Interviewer: The target is a PqqD family protein from Eubacteriales: MKIKEGYVLRQVASHWVVLPVGSSCADFNGMLSLNDSGVLLFKALEKGSDRDALADILTAEYDVEREQALADVDEFLDVLVKAGCIAE

The starting nanobody, numbered sequentially like the target, is: QVQLQESGGGSVQPGGSLTLSCAASGYISSIKVTGWFRQAPGKENEGVAAIHIRFGFMTYADSVKGRFTISRDNAKDTVYLRMNSLKPEDTAIYYCASSTTTGGLDSDADYWGQGTQVTVSS

Folding the sequences together gives this model.
Amino acid sequence: MKIKEGYVLRQVASHWVVLPVGSSCADFNGMLSLNDSGVLLFKALEKGSDRDALADILTAEYDVEREQALADVDEFLDVLVKAGCIAE
Amino acid sequence: QVQLQESGGGSVQPGGSLTLSCAASGYISSIKVTGWFRQAPGKENEGVAAIHIRFGFMTYADSVKGRFTISRDNAKDTVYLRMNSLKPEDTAIYYCASSTTTGGLDSDADYWGQGTQVTVSS
């Protein structure tokens, strides 16, 4: 799984925002803001990643059990898929 | 059990602003997503905006993009909807809703407030 071409992560004031560039924003009609955990996962997806690798990032950086990390990743990916940001 | 209490509704003229609040109490640690729905007379329930607690995602309906802003006060367990540039078509009962699932917020949300009326008319 990978972030589609035409979406970039930019810091605006005190938060991180996913912004469409060019004509990529048909299903992405608002500002998608991320906290620190979301930024870590988004940056991994910019390079290409999978569900297990994303969960590994969360368990390495936070005190969270792997089963909870997988559930958090599923939530993260579901939002991005519904927003139209995910390729493959 | 979670309880949601909306406040801040009222009447304004077109172009006006209101801020709605949704205070959560009870077993709030179970909440994954909080957001706002609205129902205008004779219309189906419409999702307006949502904020995902874990990662901070904010999403908006097309009809409110650029005019409404959802936010959350982490210290107070309160979610806000700042509504600017209000139009007569924004007239509706606004409901706070929360979900304990990771699938996002939809009309099958787990908890609902009682609603607050927003009326936009000259």

Designer: All structures and binding outcomes here are computed, not measured.

Interviewer: The first step is p.Gly103Ser/p.Ala109Ser in CDR3. Gly103 grazes target Lys82, and Ala109 has no steady contact. Is predicted binding preserved?

Designer: Yes, essentially preserved. Neither serine engages the target steadily, and the starting design remains the parent sequence.

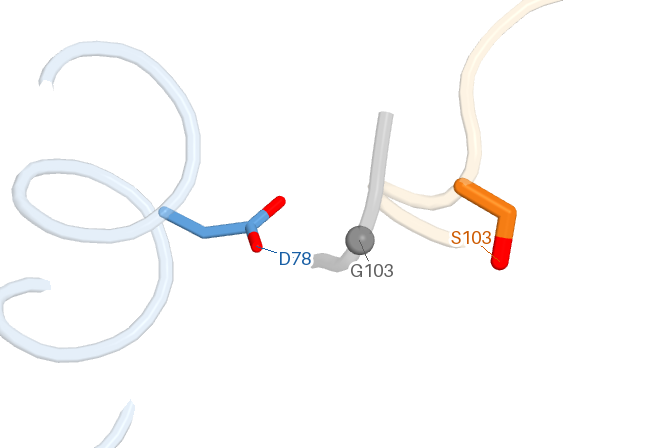
p.Gly103Ser near target Asp78, with the old side chain gray, the new one orange and target residues blue. In every panel, a dashed line is a polar contact in that particular model; some don't hold up in repeat predictions, and the text doesn't count them.

Interviewer: In CDR2, Arg54 hydrogen-bonds to target Asn35 and Ser37 and forms a salt bridge with Asp72. Is p.Arg54Ser predicted to bind worse?

Designer: Yes, worse, with no reliable pose. Serine probably lacks the reach and charge to pair with that aspartate.

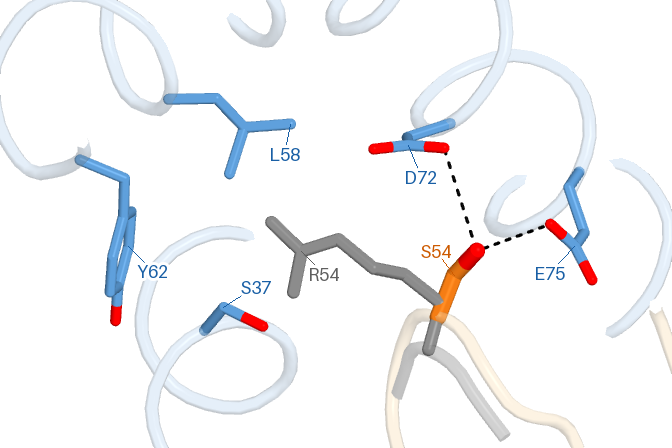
p.Arg54Ser with target Ser37 and Asp72.

Interviewer: Gly56 in CDR2 brushes target Ser33, Leu34 and Asn35. Is modelled binding impaired by p.Gly56Pro?

Designer: Yes, impaired, and the placement is uncertain. Proline restricts the backbone and has no amide hydrogen, which may disturb the loop's fit.

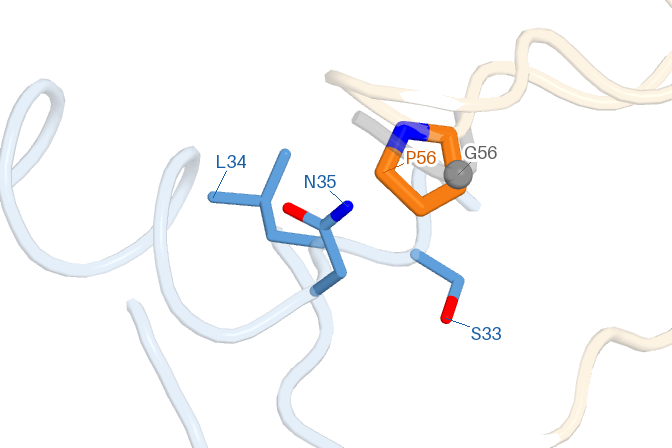
p.Gly56Pro with target Ser33, Leu34 and Asn35.

Interviewer: CDR2's Phe57 rests on target Leu32, Leu34, Phe76, Val79 and Leu80, and pairs backbones with Ser33. What happens with p.Phe57Leu?

Designer: Predicted binding deteriorates, and no convincing pose emerges. Leucine is hydrophobic too, but may be too short to span this patch.

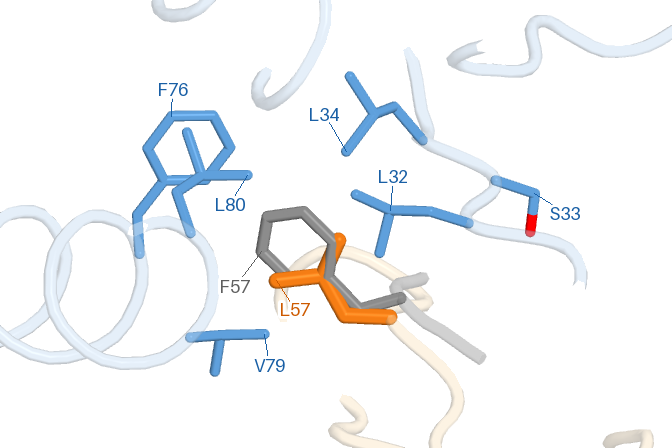
p.Phe57Leu with target Leu32, Leu34, Phe76 and Val79.

Interviewer: I'm considering ordering p.Gly103Tyr, replacing the glycine that grazes target Lys82. Better or worse?

Designer: Worse; predicted binding drops, without a dependable pose. The glycine's faint contact doesn't explain why.

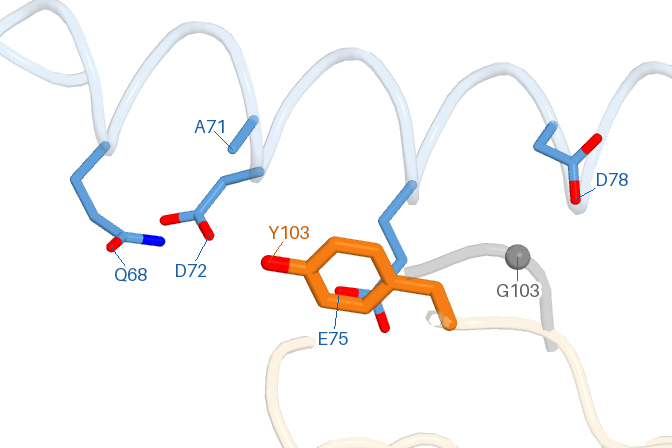
p.Gly103Tyr laid onto the earlier design's pose, with target Asp72, Glu75 and Asp78.

Interviewer: Phe55 in CDR2 pairs backbones with target Asn35 and sits against Ser37, Gly38, Leu41, Asp72 and Phe76. Does p.Phe55Met preserve binding?

Designer: No, it's predicted to fall, and the pose is unclear. A flexible chain probably fills this site less well than a flat ring.

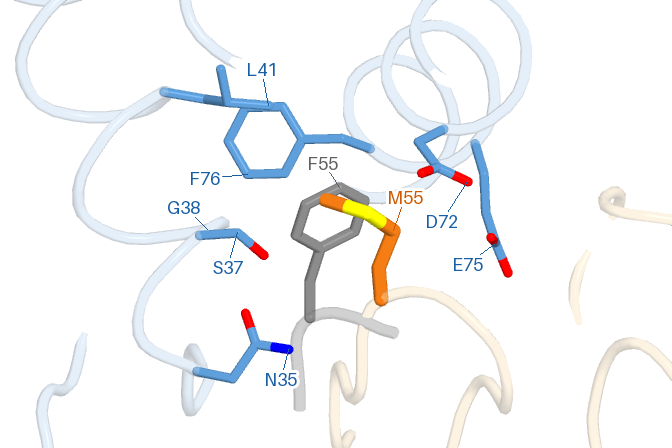
p.Phe55Met with target Gly38, Leu41 and Phe76.

Interviewer: Is p.Gly56Tyr, at the glycine beside target residues 33 to 35, worse than the parent sequence?

Designer: Yes, the prediction is worse, with no settled pose. There may be too little room for a ring so near the target's loop.

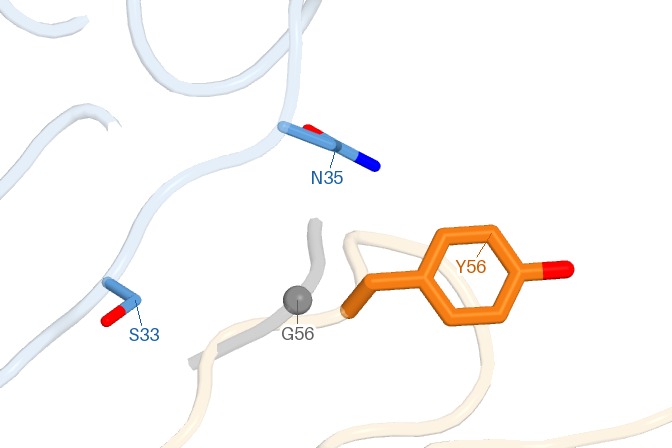
p.Gly56Tyr with target Ser33 and Asn35.

Interviewer: p.Phe55Tyr/p.Phe57Leu changes both rings that touch target Phe76. Is binding impaired?

Designer: Yes, impaired in the model, which cannot place it reliably. Leu57 is already unfavorable alone, so the tyrosine's own effect is unknown.

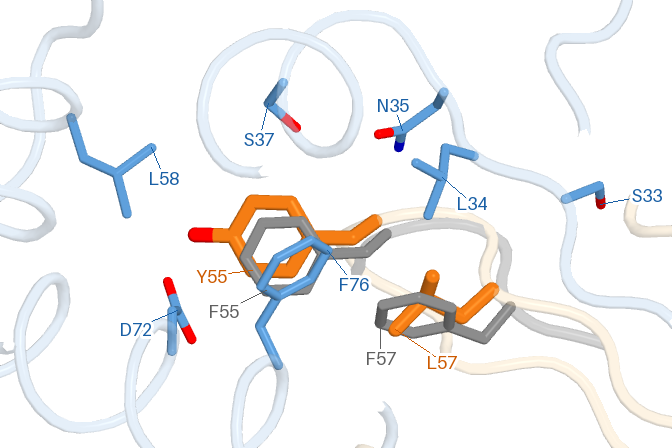
p.Phe55Tyr/p.Phe57Leu with target Leu34, Asp72 and Phe76.

Interviewer: His52 in CDR2 touches target Val79, part of the patch under Phe57. What happens with p.His52Tyr/p.Phe57Met?

Designer: Predicted binding improves, making this the parent sequence. Tyr52 lies against target Glu75 as well as Val79. Met57 keeps target Leu32, Leu34, Phe76 and Val79, but gives up Leu80 and the Ser33 bond. The larger ring and the pliable chain may complement each other, though neither can be credited alone.

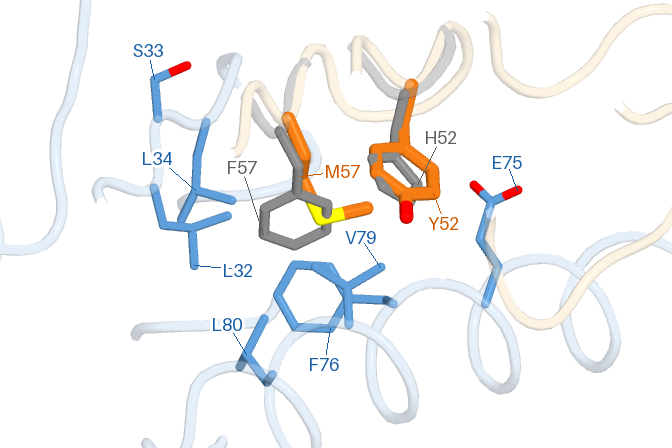
p.His52Tyr/p.Phe57Met with target Leu32, Leu34, Glu75 and Val79.

Interviewer: In this parent sequence, CDR2's Met58 pairs backbones with target Ser33. If I order p.Met58Thr, should I expect better or worse?

Designer: Better; modelled binding improves, and the mutation stays. Thr58 hydrogen-bonds to the backbones of target Met31 and Ser33, and to Ser33's side chain. A short hydroxyl-bearing residue seems suited to this exposed backbone. Elsewhere, Met57 gains target Glu75, while Gly103 loses a backbone bond to target Lys82.

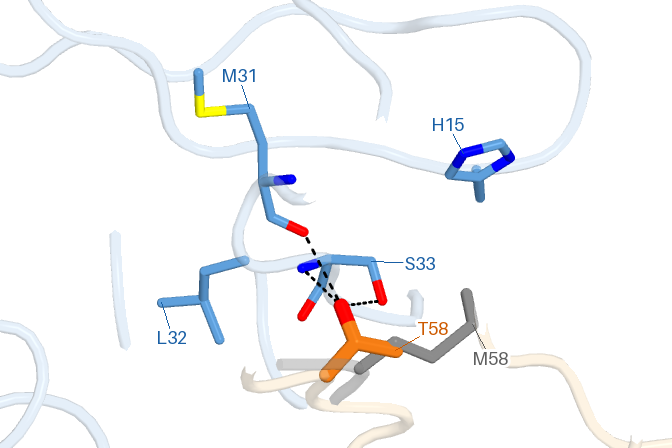
p.Met58Thr with target Met31, Leu32 and Ser33.

Interviewer: The binder's Val33, in CDR1, has no steady contact, while Met57 covers the hydrophobic patch and target Glu75. Is binding preserved in p.Val33Ile/p.Met57Phe?

Designer: No, it's predicted to be greatly reduced. Ile33 stays out of contact. Phe57 recovers target Leu80 and the Ser33 bond, but Thr58 loses its bonds to the target's backbone, and Phe55 loses a contact it has acquired with target Leu58. The rigid ring may displace its neighbors, although the two mutations aren't separated here.

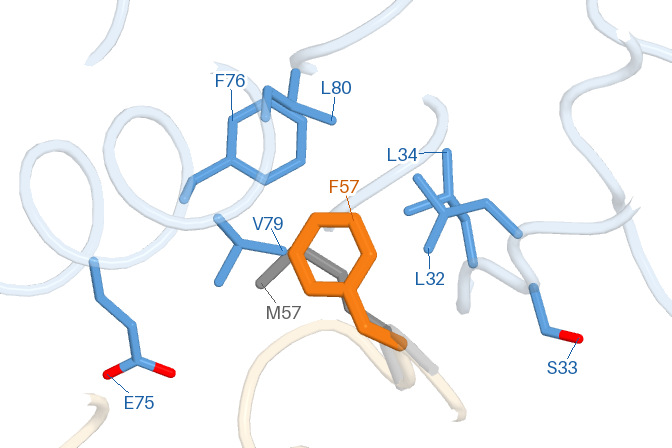
p.Met57Phe with target Leu32, Ser33, Phe76 and Leu80.

Interviewer: Gly56 now bonds through its backbone to target Ser33, and Thr58 holds target Met31 and Ser33. Is p.Gly56Ile/p.Thr58Ser worse?

Designer: Yes, far worse in the prediction, with no credible pose. Branched isoleucine may crowd the loop, or serine may hold its hydroxyl less firmly in place.

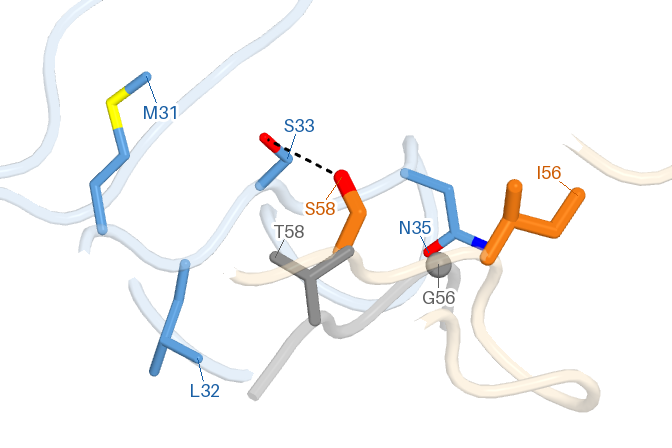
p.Gly56Ile/p.Thr58Ser with target Met31, Ser33 and Asn35.

Interviewer: Thr102 in CDR3 only skims target Ala71, and the binder's Val33 has no steady partner. Is binding impaired by p.Val33Ile/p.Thr102Gln?

Designer: Not at all; it's predicted to be enhanced, and both mutations join the parent sequence. Gln102 rests against target Ala71 and Glu75 and hydrogen-bonds to Asp72 and Glu75. Its longer amide side chain plausibly suits this acidic helix face. Ile33 still has no steady contact, but could contribute indirectly.

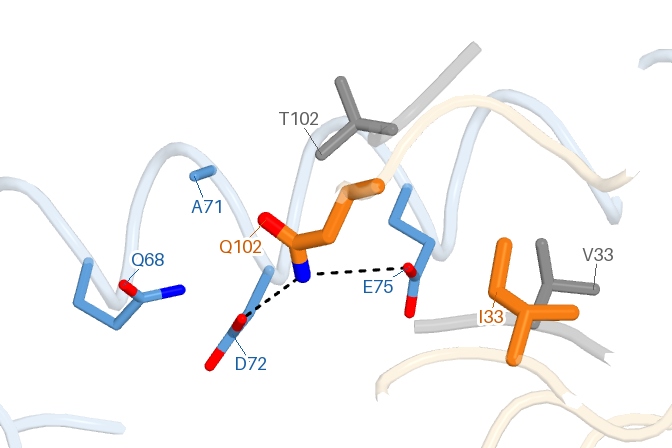
p.Val33Ile/p.Thr102Gln with target Ala71, Asp72 and Glu75.

Interviewer: Ile53 in CDR2 grazes target Asn35, and Arg54 bridges to target Asp72. What happens with p.Ile53Thr/p.Arg54Met?

Designer: Modelled binding deteriorates. Thr53 still grazes target Asn35 and Met54 keeps the backbone bond to it, but the target's Ser37 and Asp72 are released, and Met57 loses target Leu34. The missing charge is a likely cause, though Thr53 may share responsibility.

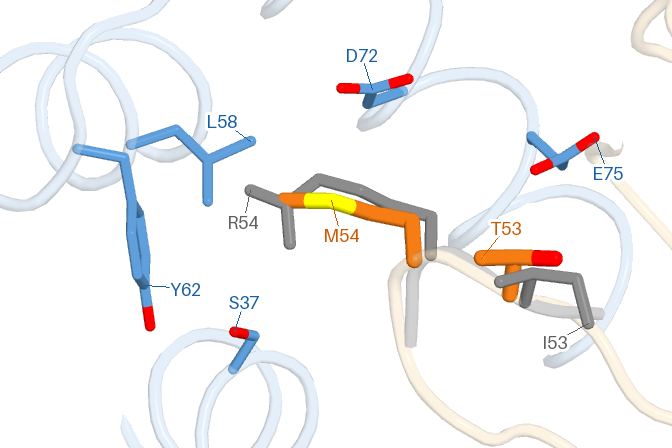
p.Ile53Thr/p.Arg54Met with target Ser37 and Asp72.

Interviewer: Suppose I order p.Arg54Thr/p.Met57Phe, changing the partner of target Asp72 and the residue on the hydrophobic patch. Better or worse?

Designer: Much worse; predicted binding drops sharply and no pose is trustworthy. Threonine cannot form the salt bridge, and Phe57 may again unsettle its neighbors.

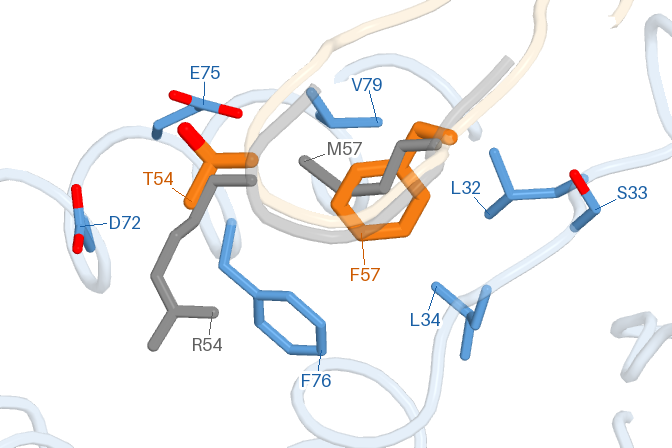
p.Arg54Thr/p.Met57Phe with target Leu34, Asp72 and Phe76.

Interviewer: Phe55 nestles among target Gly38, Leu41, Leu58 and Phe76. Does p.Phe55Ser preserve binding?

Designer: No, the model shows a large reduction and no clear pose. Small, polar serine presumably leaves this largely hydrophobic pocket empty.

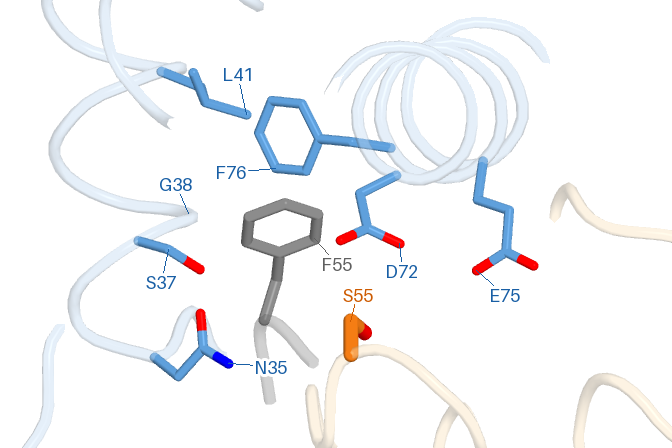
p.Phe55Ser with target Gly38, Leu41 and Phe76.

Interviewer: Is p.Phe55Ile, in that same pocket, worse than the parent sequence?

Designer: Yes, predicted to be far worse, again without a reliable pose. Hydrophobicity alone seems insufficient; the ring's shape and reach probably matter.

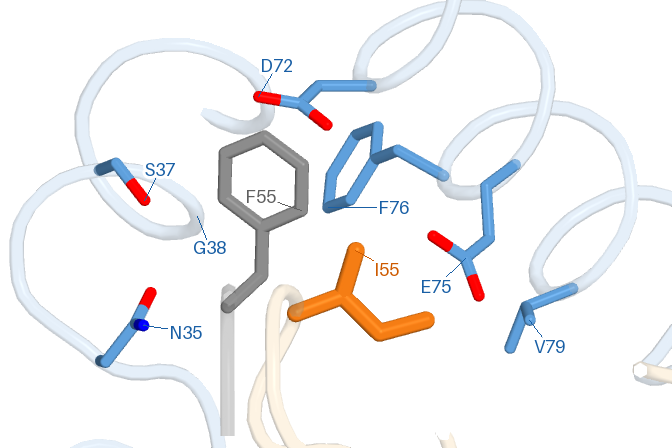
p.Phe55Ile with target Gly38, Asp72 and Phe76.

Interviewer: p.Gly56Gln/p.Thr58Lys replaces two residues that hydrogen-bond to target Ser33. Is binding impaired?

Designer: Yes, severely in the prediction, and the placement is uncertain. Glutamine may be too large, and lysine lacks threonine's hydroxyl; either could be responsible.

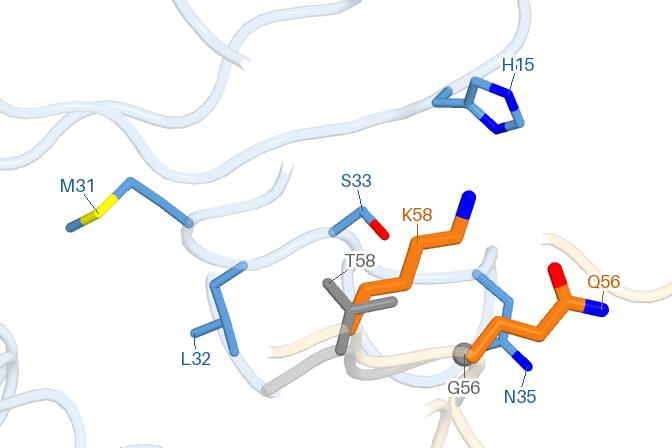
p.Gly56Gln/p.Thr58Lys with target Met31, Ser33 and Asn35.

Interviewer: Gly56 has its backbone bond to target Ser33, and Gly103 now has no steady contact. What happens with p.Gly56Ala/p.Gly103Lys?

Designer: Predicted binding improves, and both are kept. Ala56 retains the bond and adds contact with target Asn35, so a methyl group apparently fits where larger groups may not. Lys103 has no steady partner, though its charge could complement the acidic helix. Their shares are unresolved.

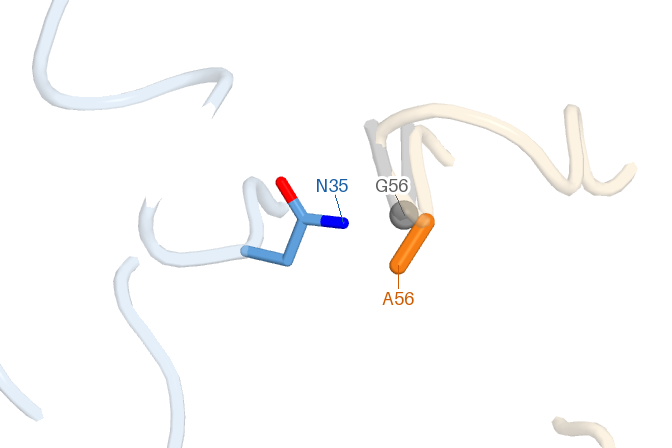
p.Gly56Ala with target Asn35.

Interviewer: Which design is best overall?

Designer: That one, carrying p.Val33Ile/p.His52Tyr/p.Gly56Ala/p.Phe57Met/p.Met58Thr/p.Thr102Gln/p.Gly103Lys. It is predicted to bind far better than the start, with a confidently modelled interface.

Its sequence is: QVQLQESGGGSVQPGGSLTLSCAASGYISSIKITGWFRQAPGKENEGVAAIYIRFAMTTYADSVKGRFTISRDNAKDTVYLRMNSLKPEDTAIYYCASSTTQKGLDSDADYWGQGTQVTVSS

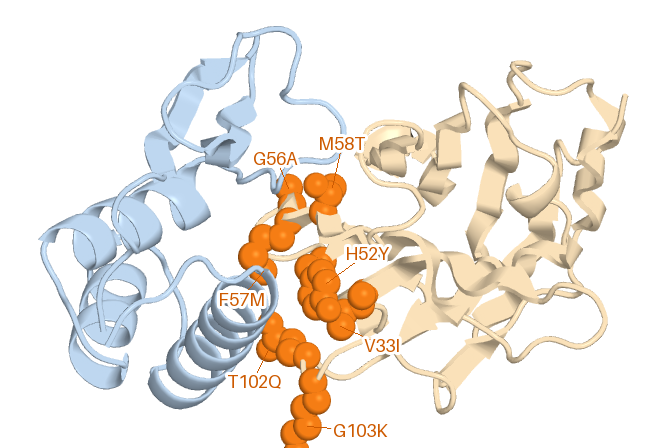
The final complex, with the target pale blue, the binder pale orange and the changed side chains as orange spheres.

Interviewer: What does this target want from a binder?

Designer: The predictions favor an interface carried by CDR2, hydrogen-bonded along target residues 31 to 35. They favor Arg54 for target Asp72, Phe55 in the pocket by target Leu41 and Phe76, a tiny residue at binder position 56, and Thr58 against target Met31 and Ser33. Flexible Met57, together with Tyr52, suits the hydrophobic patch around target Val79.

At the edges, framework Tyr60 rests on target Gly30, and CDR3's Gln102 offers an amide that, in the final model, bonds to target Gln68 and Asp72.

The predictions argue against removing the binder's charge at 54 or ring at 55, and against proline or bulk at 56, leucine at 57 and tyrosine at 103. Restoring Phe57 once Tyr52 and Thr58 are present also looks unfavorable, though it only appears alongside other mutations.